Target: an HU family DNA-binding protein from Rhodospirillales, or possibly one domain of it.

Target sequence: MNQRDMLAAVQKKTGLPLKDCKAVVEAFFDTVTKTSKKEPVRTTLGTFVVAKRAARMGRNPQTGEAIKIAASKKFRFRPSKATKEAVM

Starting minibinder: SRAMLYDELFNIWMRIANIIDEAIEAKKKHGGKKGRAIGKRLWKRLEREFERMEKPMQELLDEDD

All structures and binding outcomes below were computed, and none was measured experimentally.

## Candidate 1

With L9F and K27F made in the starting binder, predicted affinity fell sharply. Leu9 had rested on target Phe29, while Lys27 had hydrogen-bonded to the backbone of target Glu85, Ala86 and Met88. A phenylalanine side chain cannot make those bonds, a possible cause, although no reliable complex was obtained.

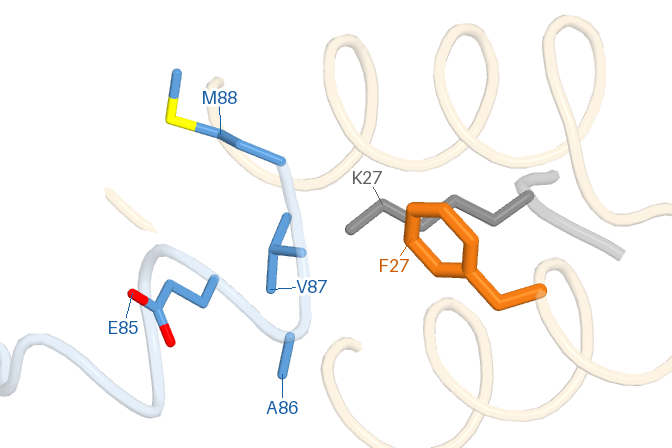
K27F near target Glu85, Ala86 and Met88, with the old side chain gray, the new one orange and target residues blue. Dashes in these pictures mark polar contacts in a single prediction; the discussion ignores those that don't recur across predictions.

## Candidate 2

L9I and L61I left computed binding essentially unchanged. Ile9 still met target Phe29, and Ile61 kept target Thr33 and Lys37 while exchanging Val50 for Phe75. Both sites seemed to accept a similarly sized aliphatic side chain.

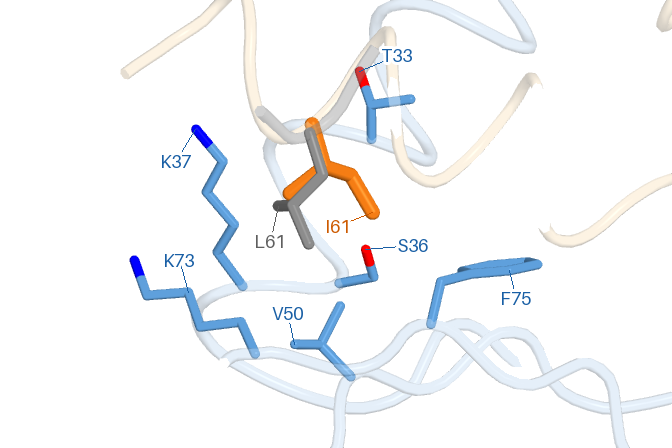
L61I beside target Thr33, Lys37, Val50 and Phe75.

## Candidate 3

The predicted effect of D7E and M57G was neutral. Binder position 7 had no lasting target contact with either acid. Glycine gave up most of Met57's packing against target Thr33 and Phe75, perhaps offset by binder Ile20 reaching target Val87.

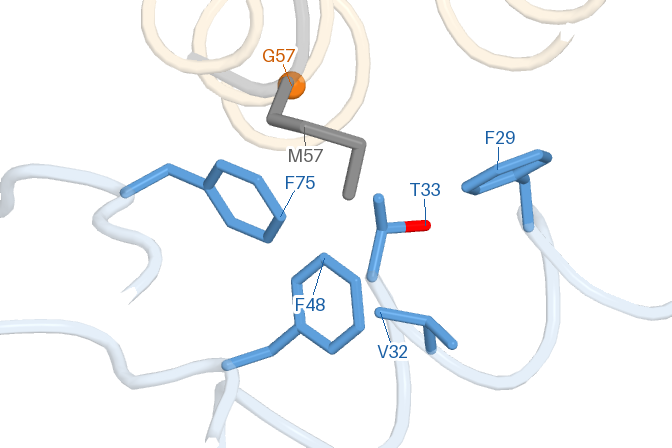
M57G with target Phe29, Thr33 and Phe75.

## Candidate 4

Predicted affinity held steady with N11I and D64V. Ile11 settled against target Gln3 and Met6, which asparagine had only grazed. Val64 stayed beside target Lys37 but lost the aspartate's salt bridge to it, so a gain and a loss may have cancelled.

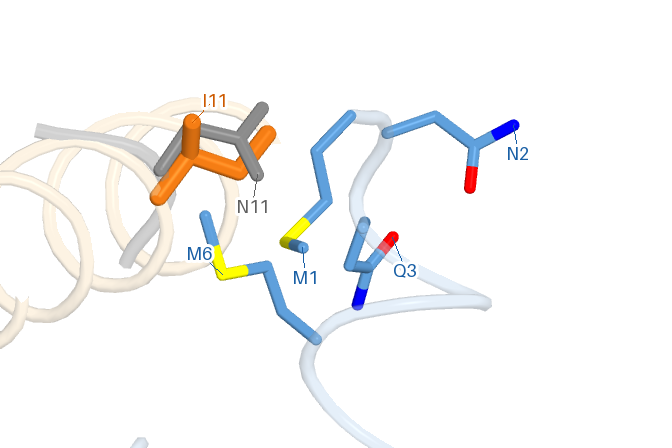
N11I near target Gln3 and Met6.

## Candidate 5

K27V and L61Q sent computed binding far down, and the binder could not be placed with confidence. Valine removed the amine that had bonded to the target's C-terminal backbone. Glutamine put a polar group where Leu61 had lain against target Thr33, Lys37 and Val50. Either could have contributed.

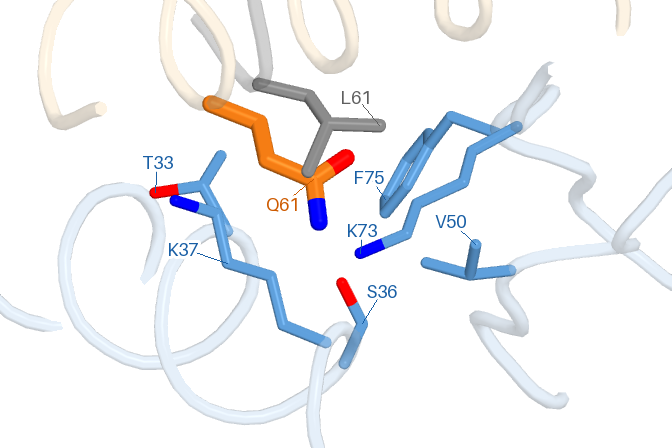
L61Q among target Thr33, Lys37 and Val50.

## Candidate 6

K40I and M57V made little difference to predicted affinity. Ile40 preserved the contact with target Met88, and Val57 kept target Phe75 while trading Thr33 for Phe29. Binder Trp13 and Met53 also reached target Phe28 and Phe29, respectively, without evident benefit.

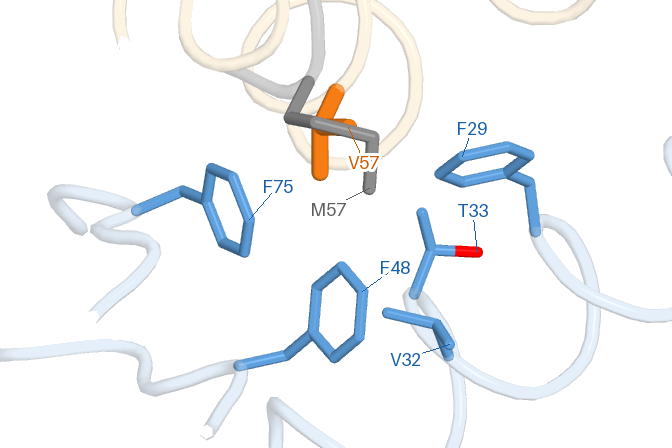
M57V beside target Phe29, Thr33 and Phe75.

## Candidate 7

For M53A with D65P, the predicted effect was negative. Met53, in the binder's second helix, had contacted target Phe48 and Phe77, which alanine appeared too short to reach. Pro65 replaced a salt bridge to target Lys73 with a backbone hydrogen bond to target Lys37, and binder Met57 lost target Thr33. The costs could not be separated.

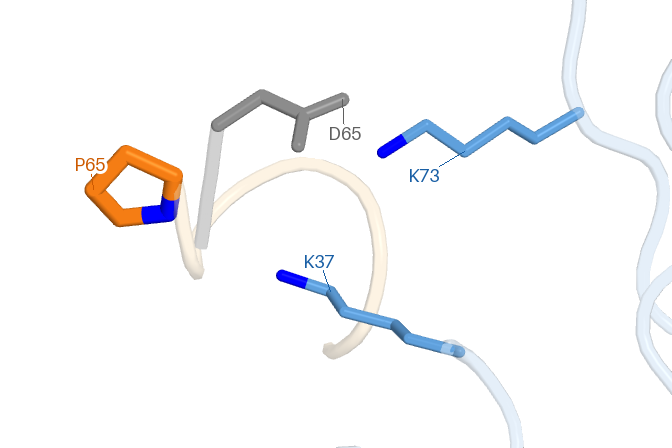
D65P with target Lys37 and Lys73.

## Candidate 8

K27M and W43F lowered predicted affinity steeply, leaving no trustworthy bound model. Trp43 had covered target Pro79, Thr83, Lys84, Val87 and Met88, a patch that a smaller ring might not span. Methionine roughly matches lysine's length but lacks its amine, again suggesting that the backbone hydrogen bonds from binder Lys27 mattered.

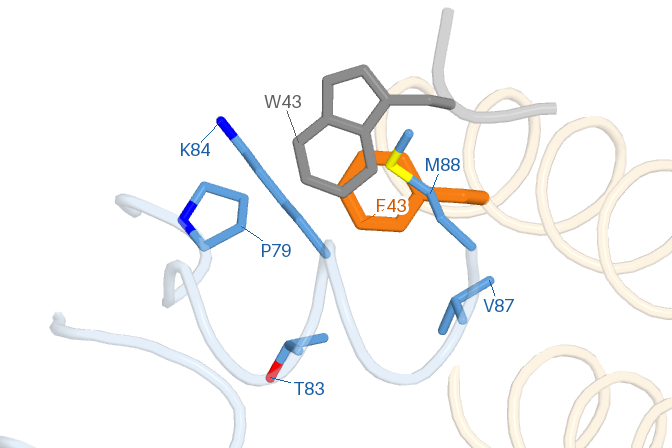
W43F against target Pro79, Thr83, Lys84, Val87 and Met88.

## Candidate 9

Computed binding went down with L9F and L61Y. Phe9 retained target Phe29, while Tyr61 lost target Thr33 and picked up Lys73; either ring may have fitted less well than leucine. Because L9F allowed a bound model here, K27F became the likelier cause in candidate 1. The starting design remained the running best.

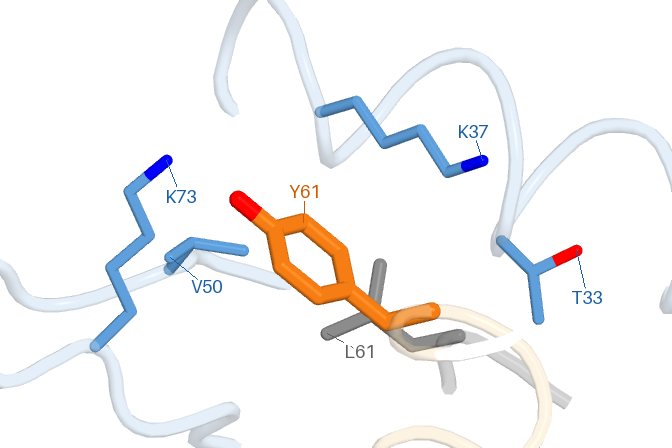
L61Y near target Thr33, Lys37, Val50 and Lys73.

## Candidate 10

With W13L and D21L, both in the first helix, predicted affinity rose. Trp13 had contacted target Phe29, Leu45 and Phe48, whereas Leu13 met Val25. Binder Ile16 and Phe50 now reached target Leu45, and Met53 reached target Phe29, as though removing the bulky indole let the helices settle. Leu21 added nonpolar contact with target Met1 and Met6, where aspartate had made no steady contact. Neither substitution was tested alone, and both entered the running best.

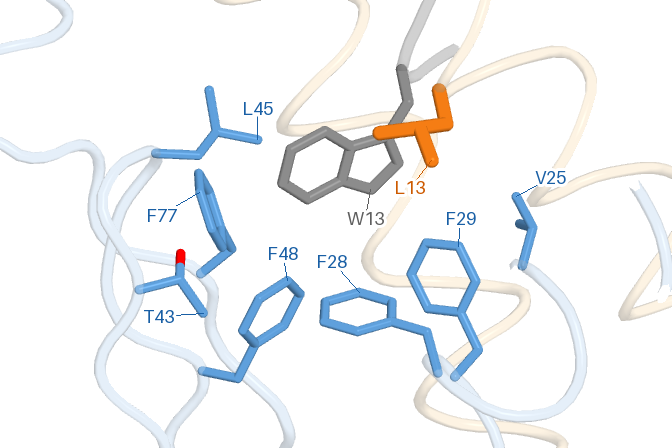
W13L amid target Val25, Phe29, Leu45 and Phe48.

## Candidate 11

Y6F and N18M had a positive predicted effect. Phe6 lost tyrosine's hydrogen bond to target Asp30 but lay against Glu26, Phe29 and Asp30. Met18 gave up a hydrogen bond to the backbone of target Asn2 and spread across Asn2, Gln3 and Met6. Broader packing plausibly outweighed the lost polar interactions, including a salt bridge from binder Glu54 to target Arg76. Both substitutions were carried forward.

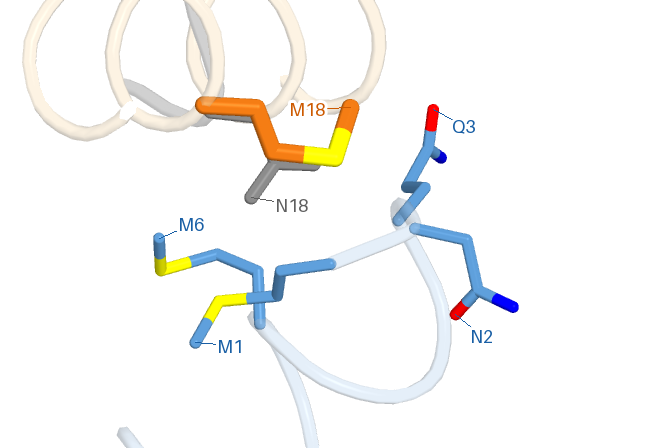
N18M beside target Asn2, Gln3 and Met6.

## Candidate 12

Predicted affinity fell heavily with I20F and M57G, and no dependable complex emerged. Ile20 had only brushed target Leu45 and Val87, while Met57 had contacted target Phe29, Val32, Thr33 and Phe75. Since M57G had been tolerated in candidate 3, the bulky Phe20 was the stronger suspect, though the surrounding sequence had changed.

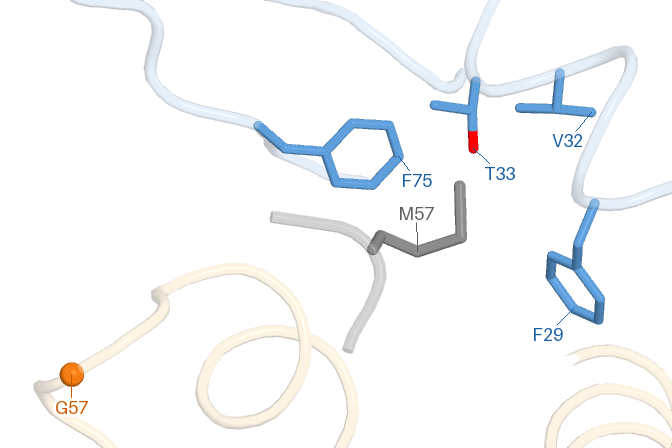
M57G overlaid on the earlier design's pose, with target Phe29, Val32, Thr33 and Phe75.

## Candidate 13

E51S and K55D left computed binding about level. Neither position engaged the target consistently before or after, which probably explained the tolerance. A new contact between binder Phe50 and target Thr83 brought no clear advantage.

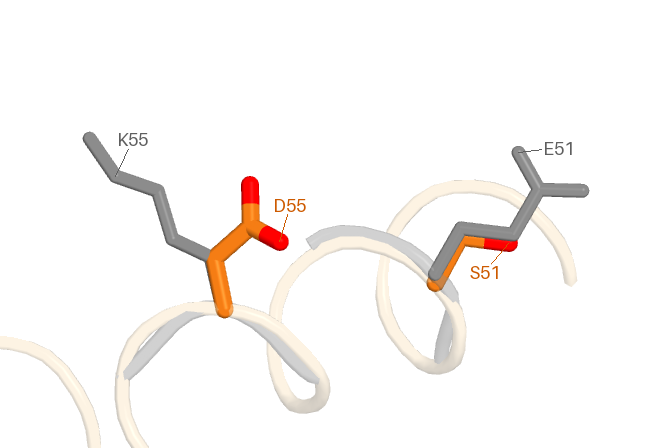
E51S and K55D, with no target residue near enough to draw.

## Candidate 14

The predicted effect of L46I and F50T was strongly negative. Ile46 made firmer contact with target Val87, but Thr50 lost target Leu45 while keeping Phe77 and Pro79. First-helix contacts also shifted, with binder Phe10, Leu13 and Ala17 leaving target Lys22, Val25 and Met6, respectively, as other contacts formed. Removing a large ring from a hydrophobic patch was a plausible cause, though it was not isolated.

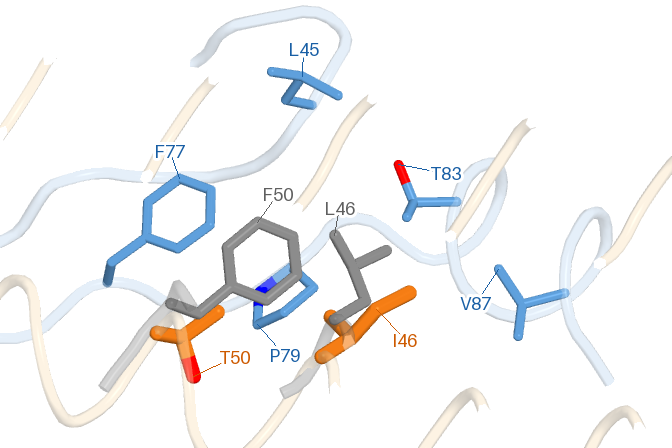
F50T and L46I with target Leu45, Phe77, Pro79 and Val87.

## Candidate 15

A17P and E54R drove computed binding sharply down, and the binder's placement became uncertain. Ala17 had sat against target Met6, and proline probably disrupted the first helix there. Glu54 had contacted target Phe75 and Arg76 and hydrogen-bonded to the Phe77 backbone, so arginine might also have been repelled by Arg76.

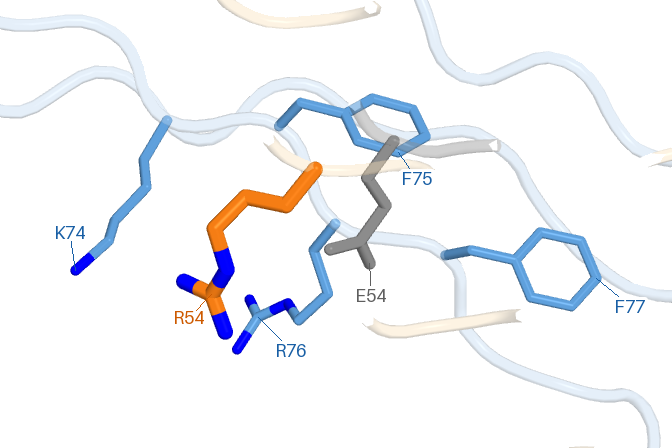
E54R near target Phe75, Arg76 and Phe77.

## Candidate 16

With L21F and D65E, predicted affinity hardly moved. Phe21 kept target Met6 and added Met1, while Glu65 lost the salt bridge to target Lys73 and only skimmed Lys37. These changes may have balanced, or each mattered little.

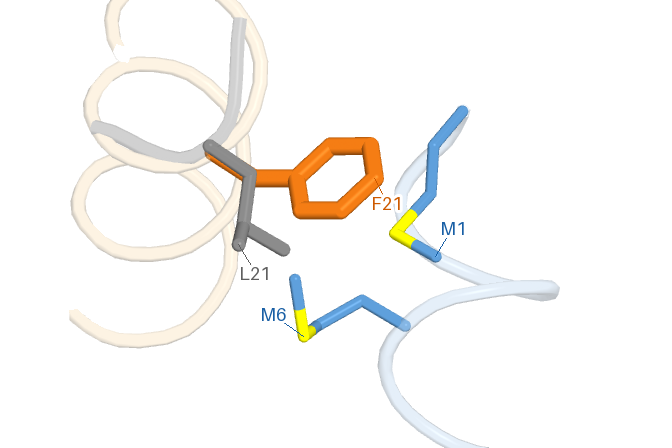
L21F beside target Met1 and Met6.

## Candidate 17

Computed binding went up with K40R and P56T. Their own contacts did not explain it: position 40 still only grazed target Met88, and position 56 had no stable target partner. Removing a proline may have regularized the second helix, since nearby Glu54 gained packing against target Phe77 and Met57 exchanged target Thr33 for Phe48. Binder Leu13 also reached target Phe29. The pair joined the running best.

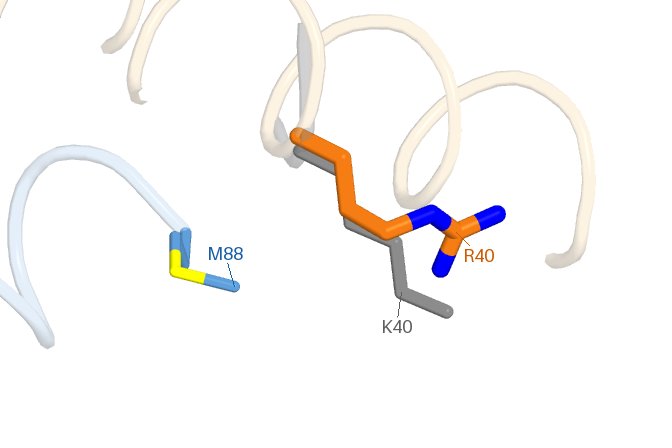
K40R near target Met88.

## Candidate 18

M57G and E59K had no appreciable predicted effect and were not kept. Glycine surrendered Met57's packing against target Phe29, Val32, Phe48 and Phe75, while position 59 stayed out of the interface. Binder Leu60 gained target Thr33 and Phe10 gained target Cys21, possibly compensating.

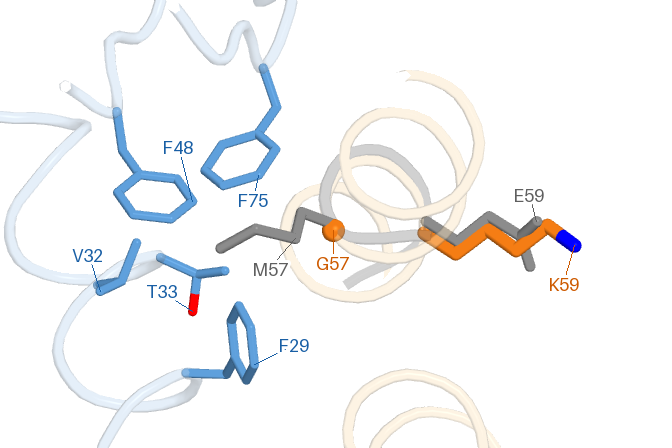
M57G and E59K with target Phe29, Val32, Phe48 and Phe75.

## Final design

Candidate 17 was the overall best, with predicted affinity far above the start. It carried Y6F, W13L, N18M, D21L, K40R and P56T.

Final sequence: SRAMLFDELFNILMRIAMIILEAIEAKKKHGGKKGRAIGRRLWKRLEREFERMEKTMQELLDEDD

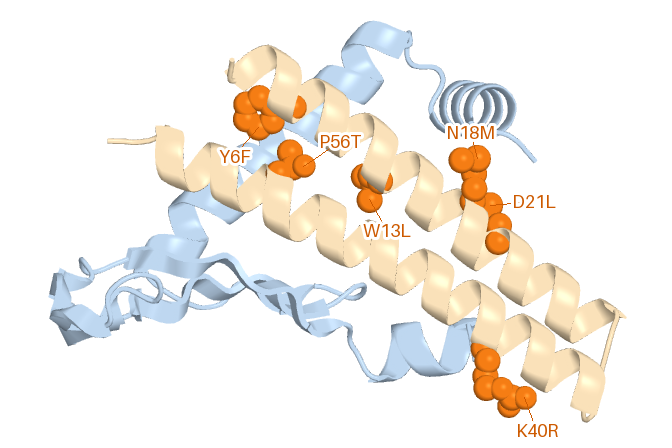
The whole final complex, with the target pale blue, the binder pale orange and side chains differing from the start as orange spheres.

## What the predictions favored

The predictions favored two helices presenting a broad nonpolar face. On the first, binder Phe6, Leu9, Phe10 and Leu13 covered the region around target Val25 and Phe29, while Ala17, Met18 and Leu21 gathered around target Met6. The favorable pairs included leucine instead of tryptophan at binder position 13 and hydrophobic instead of polar side chains at 18 and 21.

On the second helix, the models favored large side chains: Trp43 against the target's C-terminal region, and Phe50 and Met53 across target Leu45, Phe48 and Phe77. Among the binder's polar residues, Lys27 appeared most worth keeping as a hydrogen-bond donor to the target backbone, and Glu54 seemed suited to its place beside target Arg76. Binder position 57 could tolerate smaller residues, and position 61 accepted leucine or isoleucine.

The predictions argued against replacing binder Lys27, shrinking positions 43, 50 or 53, or placing proline within the helices. Phenylalanine at 9 or 20, arginine at 54, and glutamine or tyrosine at 61 also accompanied lower computed binding. Every substitution was tested in a pair, so these single-position preferences remained inferences.